# Changing a minibinder against a tRNA-specific adenosine deaminase

The starting design is an 80-residue minibinder that lays two helices against its target, a tRNA-specific adenosine deaminase from Bacteroidota.

Target: MVVENDEMWMKRCLELASIAKERGKTAVGAVVIKDNEVIAEGIESSEEYPALVAHAEIIALIKATEVLGTKELSGCQMYTSVEPCFMCAYLLRETKIAEVIFGARAGQIGATNPDLPLLTTDKIARWPVQIKVRGGVLEEACMAMLKRKQA

Starting design: GEEELRRKFIRIARRILESEEFGSPDFQFSMIALLAAARDVLPPEDFERIAETAAEAFRRTGNPFYRKIIRLIRRIIAEQ

Modelled complex:
């Protein structure tokens, strides 16, 4: 059940990522889930938001806080096709979101990096809330979506 | 412990600053977020070490964003 729901939500992220790719943007999609319903979606886009906040995760967070009327997302889960970077992780920690589920890894700036797992660390006092994190959901499909177009 | 976390912050900060990909906004903004998180962890002398790395990278590459990083670090130190 939980595994089946993970793939369902990540497939939605991949659909959103495909739209970003068609627009010439980084192919990342994110959704915020509450009570088994999508309450917000994010597509990497500088058209709606300034470049600083154009990440799919940040767009989804902004929309979720607008829908719920609060920055506190403790009952919510984020699915994203790519591991949050340190910038997105900082914001995710500030919202106290309950879970983050991702597909592909983000490399050197990925916030679940064992060298410095900023998204999950319990060593920073301003972030007492622990986020549950799972990676690797549809990982190969998420990685394939990130590849440059081939001739 | 605290000393290990400090070393981890310094190590990853240097890796990002020295990356050939630092010209990308994703690396630049991740660096800013890392510095913001490090305010609770690193003393001024550790921030000075990170600033030295940024200064070396500026000299090597000419990328002006390194100067913004150095200015941010200087403000963080001043607030401590």
């Amino acid at each position: 059940m939980v595994v089946e729901n993970d793939e369902m939500w990540m497939k939605r992220c991949l659909e959103l990522a495909s739209i970003a790719k068609e627009r010439g943007k980084t192919a990342v999609g994110a959704v915020v889930i509450k009570d088994n319903e999508v309450i917000a979606e994010g597509i990497e886009s500088s058209e709606e938001y300034p470049a600083l906040v154009a990440h799919a995760e940040i767009i989804a967070l902004i929309k979720a806080t607008e829908v719920l009327g609060t920055k506190e997302l403790s009952g919510c889960q984020m699915y994203t096709s790519v591991e949050p970077c340190f910038m997105c992780a900082y914001l995710l920690r500030e919202t106290k979101i309950a879970e983050v589920i991702f597909g592909a890894r983000a490399g050197q700036i990925g916030a679940t990096n064992p060298d410095l797992p900023l998204l999950t660390t319990d060593k920073i006092a301003r972030w007492p809330v622990q986020i549950k994190v799972r990676g690797g959901v549809l990982e190969e499909a998420c990685m394939a979506m990130l590849k440059r177009k081939q001739a | 412990g605290e000393e290990e976390l400090r070393r981890k912050f310094i190590r990853i900060a240097r890796r990002i600053l020295e990356s050939e990909e630092f010209g990308s906004p994703d690396f630049q903004f991740s660096m800013i977020a890392l510095l913001a998180a490090a305010r609770d962890v690193l003393p001024p002398e550790d921030f000075e070490r990170i600033a030295e790395t940024a200064a070396e990278a500026f000299r090597r590459t000419g990328n002006p964003f390194y100067r913004k990083i150095i200015r941010l670090i200087r403000r963080i130190i001043a607030e401590q």

In binder helix 1, F9, I12 and I16 cover a hydrophobic patch formed by the target's F86, I109, L116 and I124. Helix 2 runs from the target's H55 and Q108, across helical F86, M87 and Y90, to loop residues R126 and W127.

All structures, and all verdicts on whether binding rises, falls or holds, come from computation rather than measurement. Each mutant is compared with the working design, the best so far. Changes always name binder residues.

## A36G and D40E

Q: What do A36G and D40E do in helix 2?

A: The mutant ranks far worse. E40 keeps the salt bridge to target R126, but G36 nearly loses target Y90, and binder R39's hydrogen bond to that tyrosine disappears. Glycine may loosen the helix, though neither change is isolated.

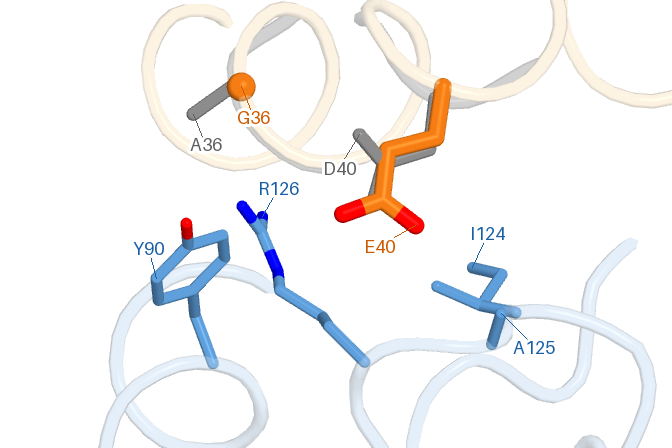
A36G and D40E near target Y90 and R126, with old side chains gray, new ones orange and target residues blue. Each close-up shows one of several predicted models, with close polar atoms joined by dashes; the text follows the consensus of the predictions, so the two can differ.

## D26P

Q: How does D26P fare in helix 2?

A: It brings a large predicted loss. The aspartate hydrogen-bonds to target H55, whereas proline only grazes target I109. Losing that bond probably matters, and proline may also strain the backbone.

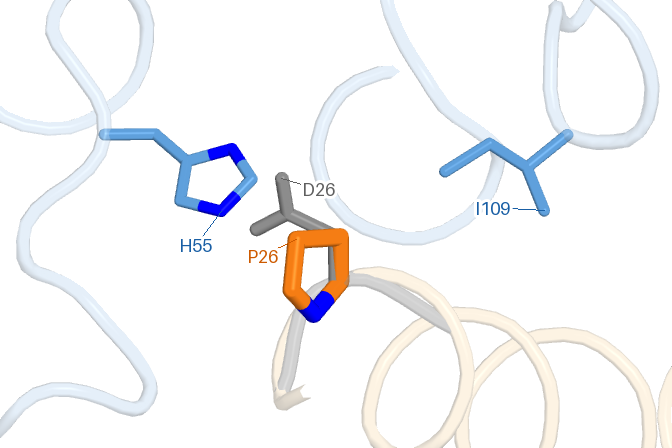
D26P with target H55 and I109.

## K8Q

Q: What follows from K8Q in helix 1?

A: Predicted affinity is higher, and K8Q enters the working design. Lysine simply rests against target D115. Glutamine adds a hydrogen bond to that residue's backbone and reaches target L116, so its amide seems to suit this loop.

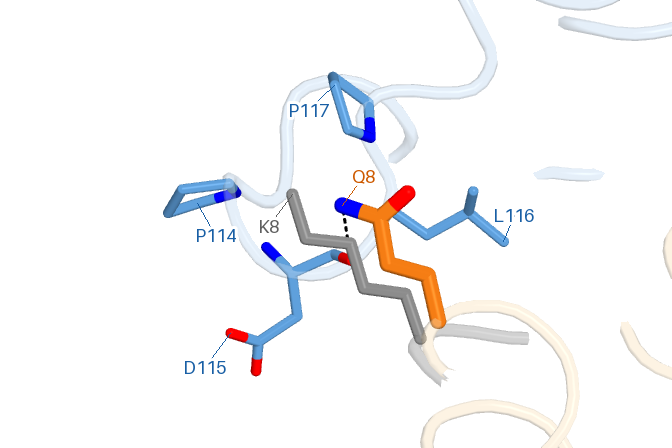
K8Q beside target P114, D115 and L116.

## F27I

Q: What happens with F27I in helix 2?

A: Predicted binding is much weaker. The ring covers target Q108 and I109, while isoleucine holds only I109. Binder S19 gains a hydrogen bond to Q108, but this apparently cannot replace the broad aromatic contact.

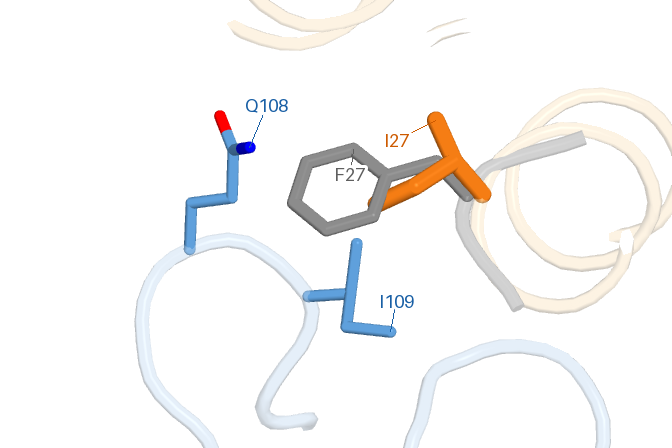
F27I with target Q108 and I109.

## F9L and D40S

Q: How do F9L and D40S, one in each helix, combine?

A: They rank far worse. The changes remove a ring lying against target L116, L118 and I124, and a salt bridge to target R126. The mutant cannot be placed reliably, so its contacts offer no explanation.

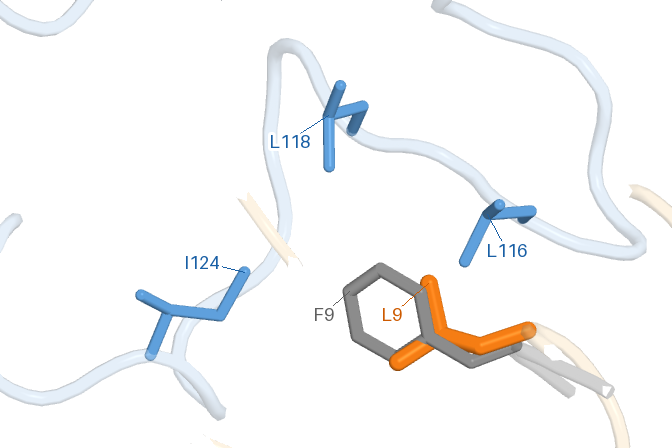
F9L near target L116, L118 and I124.

## F29Y

Q: What is the effect of F29Y in helix 2?

A: Predicted binding is about the same, and F29 stays. Both rings contact target L52 and M87, and the hydroxyl finds no partner.

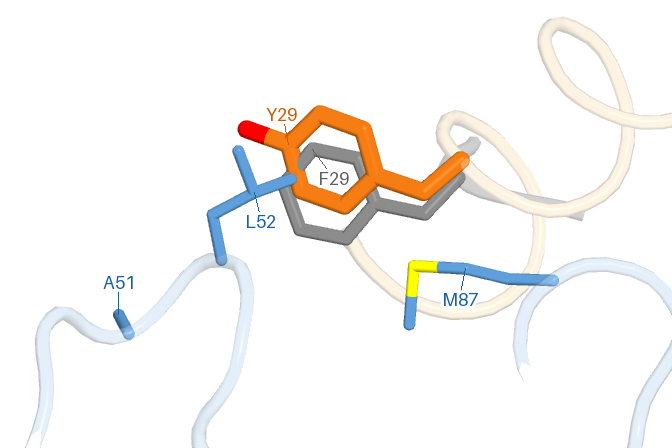
F29Y with target L52 and M87.

## R15E and D26A

Q: Where do R15E in helix 1 and D26A in helix 2 lead?

A: They are predicted to impair binding. E15 gives up the salt bridge to target D115, whose charge it now shares, and A26 cannot hydrogen-bond to target H55. Either loss could outweigh the bond that binder S19 gains to target Q108.

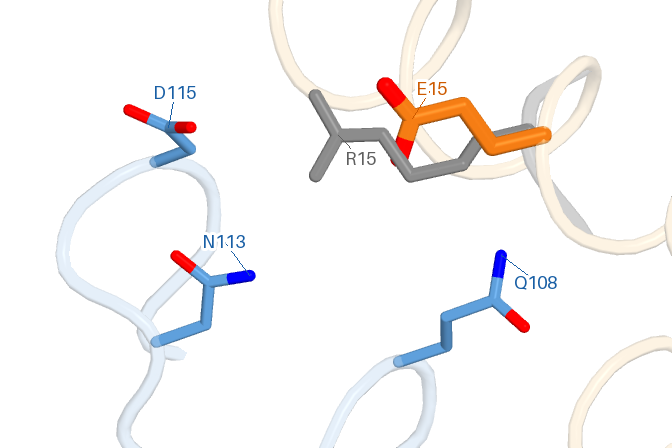
R15E near target Q108, N113 and D115.

## R15F and F27L

Q: What about R15F with F27L?

A: Predicted affinity is far lower. F15 trades the salt bridge to target D115 for contact with target Q108, while L27 retains only target I109. Binder Q8 also loses its backbone hydrogen bond. The pattern at 27 echoes F27I, though both changes may contribute.

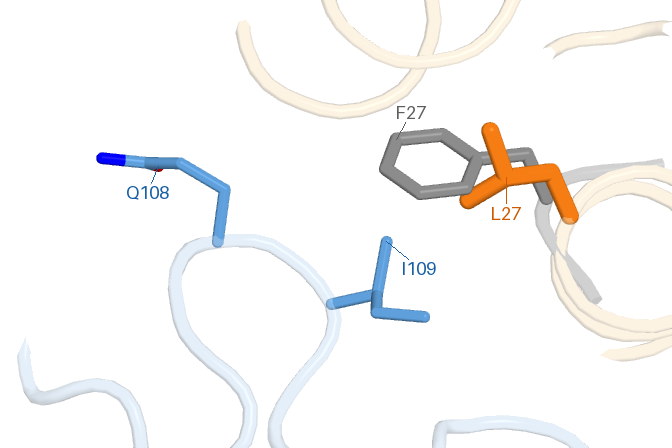
F27L with target Q108 and I109.

## F9Y and F29A

Q: How does the pair F9Y and F29A rank?

A: Far worse. Y9 keeps target L116 but loses L118 and I124, perhaps because a hydroxyl fits poorly among these hydrophobic residues. A29 still meets target L52 and M87, with a much smaller side chain. Further along, binder A37 loses target W127, and binder R39 its bond to target Y90.

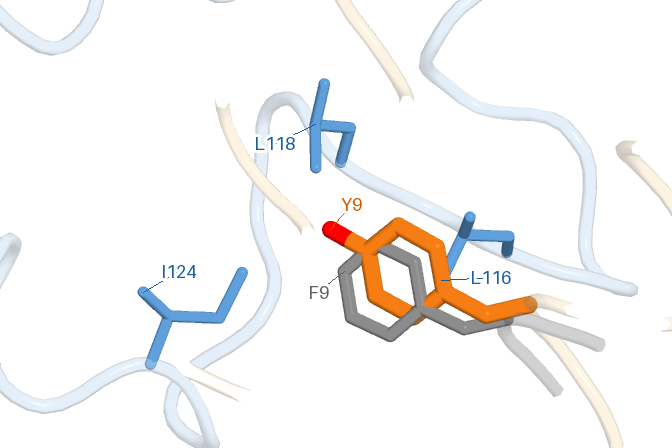
F9Y with target L116, L118 and I124.

## F29Y and D40Y

Q: What if F29Y comes with D40Y?

A: The result is a predicted loss. Y29 keeps the same partners, while Y40 replaces the salt bridge with hydrogen bonds to target Y90 and R126 and contact with target I124. Since F29Y alone is neutral, D40Y is the likelier cause, suggesting that charge matters beside R126.

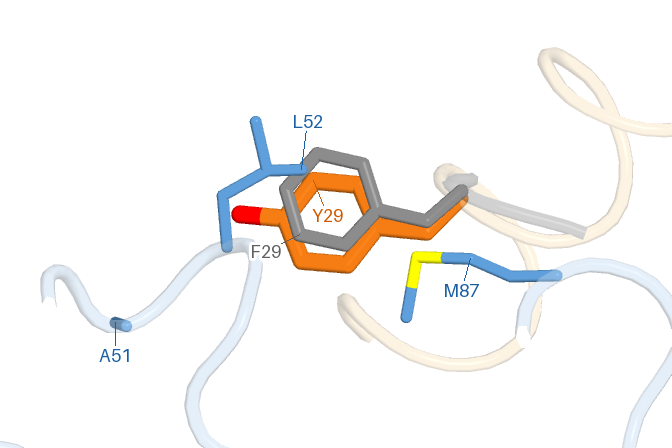
F29Y with target L52 and M87.

## F27Y and L34I

Q: What do F27Y and L34I do in helix 2?

A: They are predicted to improve binding, and both join the working design. Y27 preserves the ring's contacts with target Q108 and I109 and adds a hydrogen bond to Q108. I34 meets target F86 as leucine does, and binder A33 regains contact there. The new bond is a plausible reason, but the credit cannot be divided.

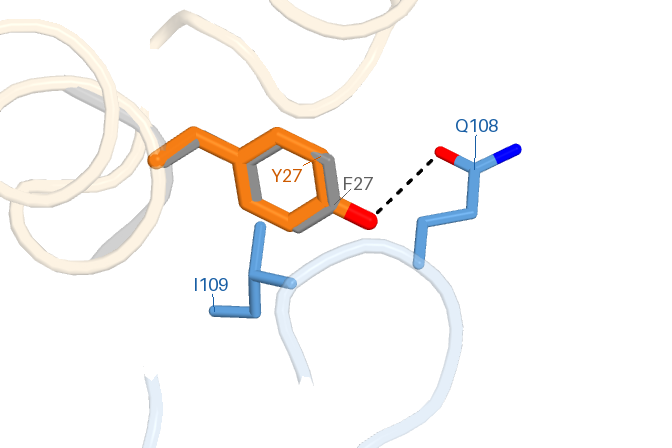
F27Y with target Q108 and I109.

## S30N and I34L

Q: How does helix 2 respond to S30N and I34L?

A: Predicted binding weakens sharply. N30 adds contact with target C85 and hydrogen bonds to the backbone of target F86 and M87, yet binder L34 and A33 both lose F86. The larger asparagine may push its neighbours away, or leucine may fit less well.

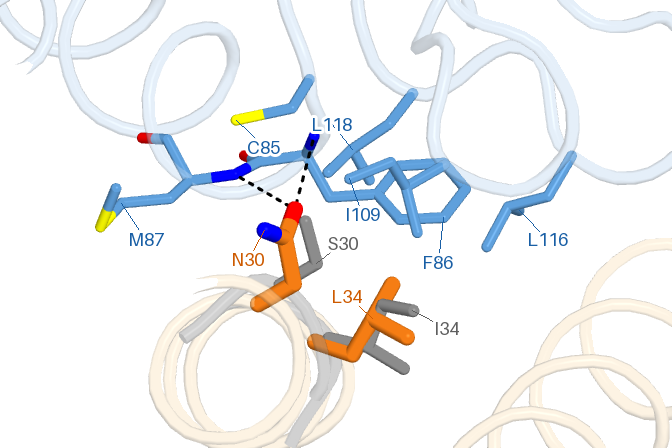
S30N and I34L near target C85, F86, M87 and L116.

## R11H and I12T

Q: What comes of R11H and I12T in helix 1?

A: A predicted gain, so the working design takes both. H11 rests against target D115, which arginine only brushes, and T12 keeps target F86 and L116. Binder R15 gains a hydrogen bond to the backbone of target Q108, while binder I34 and A37 reach target L116 and L118, respectively. The smaller side chains may let the binder settle differently, although binder I16 loses target I109.

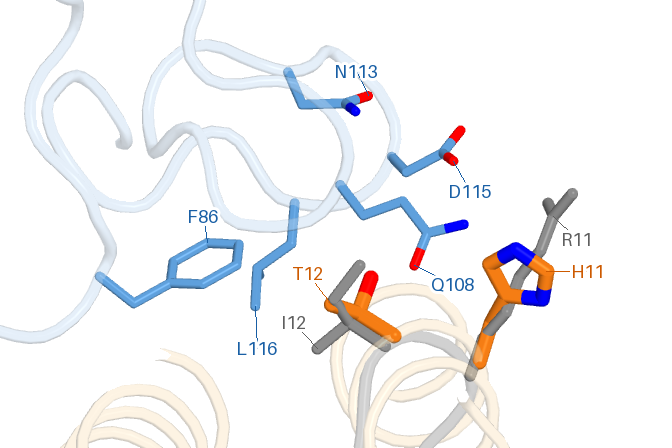
R11H and I12T near target F86, D115 and L116.

## Y27N

Q: How does Y27N compare?

A: It ranks worse. Asparagine loses target Q108, hydrogen bond included, and scarcely reaches target I109. As with isoleucine and leucine, a shorter side chain seems unable to span both.

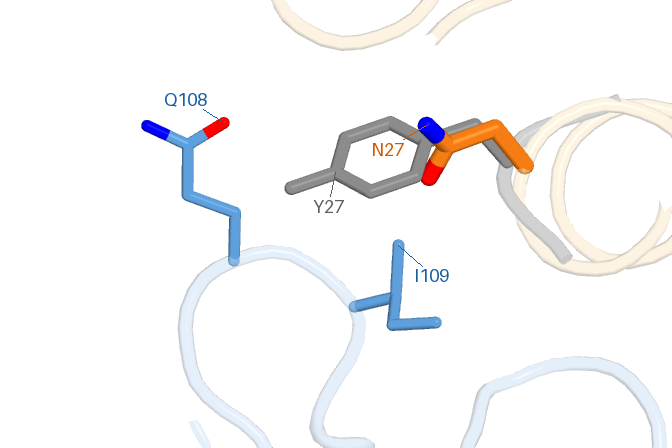
Y27N with target Q108 and I109.

## I34A and R39A

Q: What happens when helix 2 carries I34A and R39A?

A: Predicted affinity drops steeply. The changes remove a side chain touching target F86 and L116 and another that hydrogen-bonds to target Y90. Any relief of repulsion between binder R39 and target R126 appears insufficient, but the mutant's placement is too uncertain to show why.

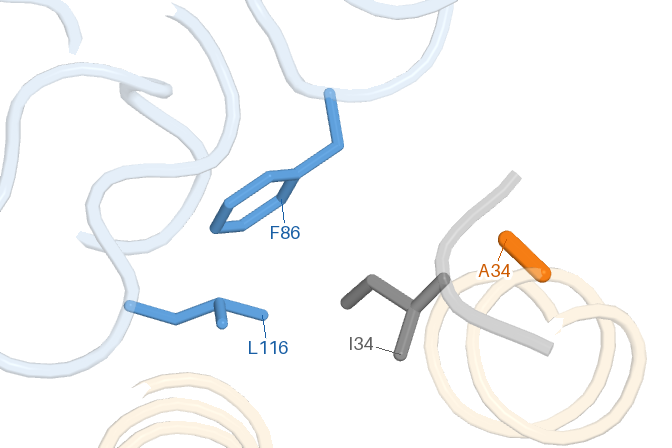
I34A near target F86 and L116, with the mutant laid onto the earlier design's pose.

## S30N and A38G

Q: How does S30N fare alongside A38G?

A: Predicted binding is weaker. N30 again hydrogen-bonds to the backbone of target F86 and M87, while binder F29 loses M87. Position 38 has no stable target contact with either residue. Crowding at 30 would fit both asparagine mutants, though glycine may also destabilize helix 2.

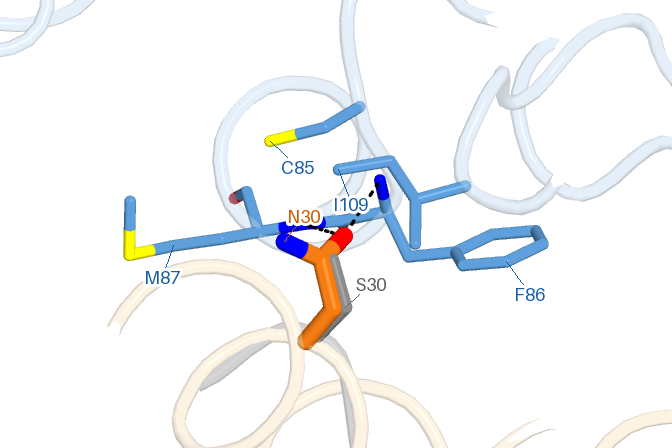
S30N with target C85, F86, M87 and I109.

## V41P

Q: What does V41P do in helix 2?

A: It is predicted to impair binding severely. Valine only skims target I124, and proline has no lasting contact. However, distant binder residues Q8 and R15 lose their hydrogen bonds to the backbone of target P114 and Q108, respectively. Proline may distort the helix and shift the whole binder.

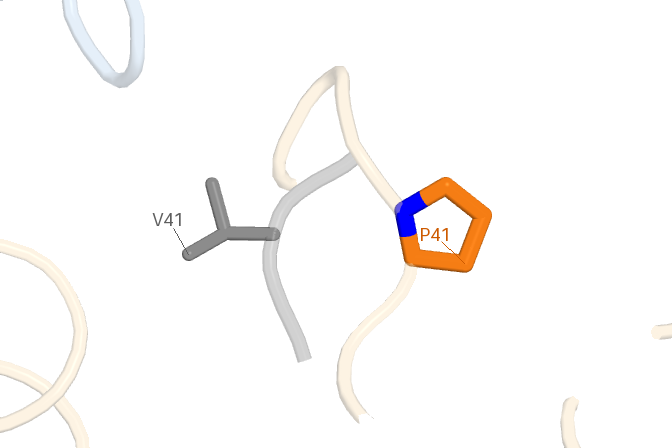
V41P, with the old binder laid onto the new pose and no target residue close enough to draw.

## L5Y and F29Y

Q: What results from L5Y in helix 1 with F29Y?

A: The mutant ranks worse. Y5 keeps target K123 and adds a hydrogen bond to target T121, but binder Q8 loses target P114 and L116, and binder F9 loses target I124. Y29 keeps its partners and is neutral alone in an earlier design, so bulk at 5 is the likelier cause.

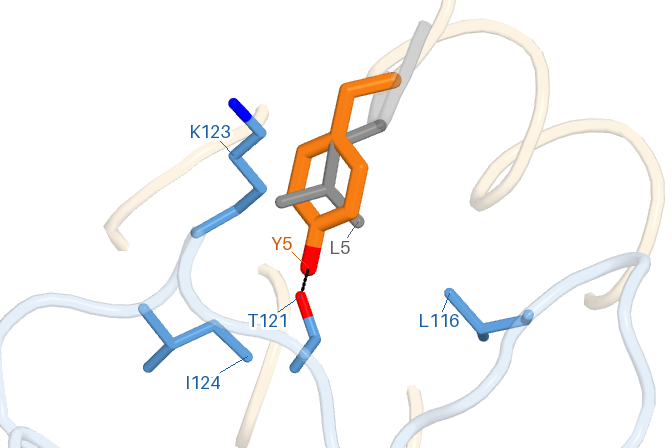
L5Y near target T121, K123 and I124.

## S30A and A33G

Q: What is the effect of S30A with A33G in helix 2?

A: Predicted affinity is essentially unchanged, and neither is kept. A30 holds target F86 and I109 as serine does, while G33 only grazes target F86 and M87. Gains, including binder F29 reaching target H55 and I58, may offset losses such as binder A37 leaving target Y90.

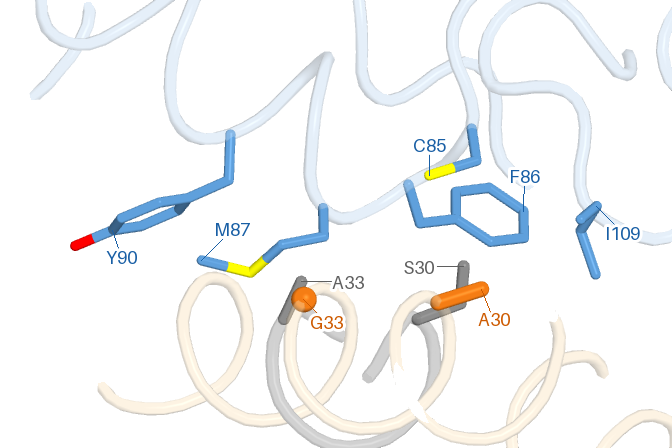
S30A and A33G near target F86, M87, Y90 and I109.

## The final design

The best design carries K8Q, R11H, I12T, F27Y and L34I. It ranks far better than the start, and its interface is predicted with confidence.

Final design: GEEELRRQFIHTARRILESEEFGSPDYQFSMIAILAAARDVLPPEDFERIAETAAEAFRRTGNPFYRKIIRLIRRIIAEQ

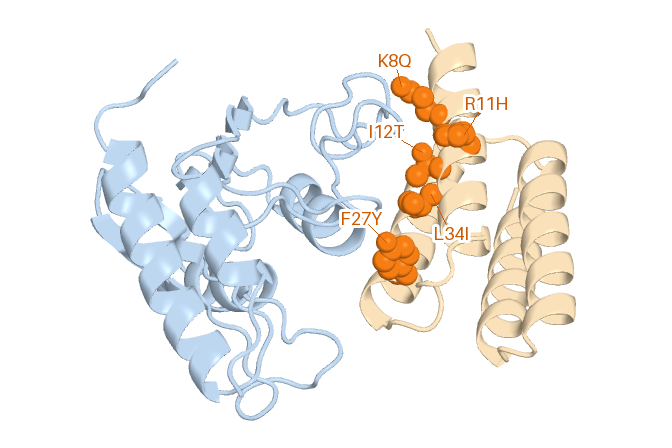
The final complex, with the target pale blue, the binder pale orange and side chains that differ from the start as orange spheres.

## What this target wants

The predictions favor a hydrophobic center around target F86, L116 and L118, met by binder F9, T12, I16 and I34, with small residues at 30, 33, 36 and 37 along the target's helix. Binder position 27 does best with a ring spanning target Q108 and I109, and tyrosine adds a hydrogen bond. Position 29 accepts phenylalanine or tyrosine.

Around this center, they favor polar partners: binder Q8 and H11 at the target's P114–D115 loop, R15 at target Q108, D26 at target H55, R39 at target Y90 and D40 at target R126. Several of these preferences rest only on paired changes.

They disfavor proline at 26 or 41, nonaromatic residues at 27 and, less certainly, added bulk at 5 or 30 and replacements for F9 or D40. A new hydrogen bond appears to offer little predicted benefit when it comes at the cost of established contacts.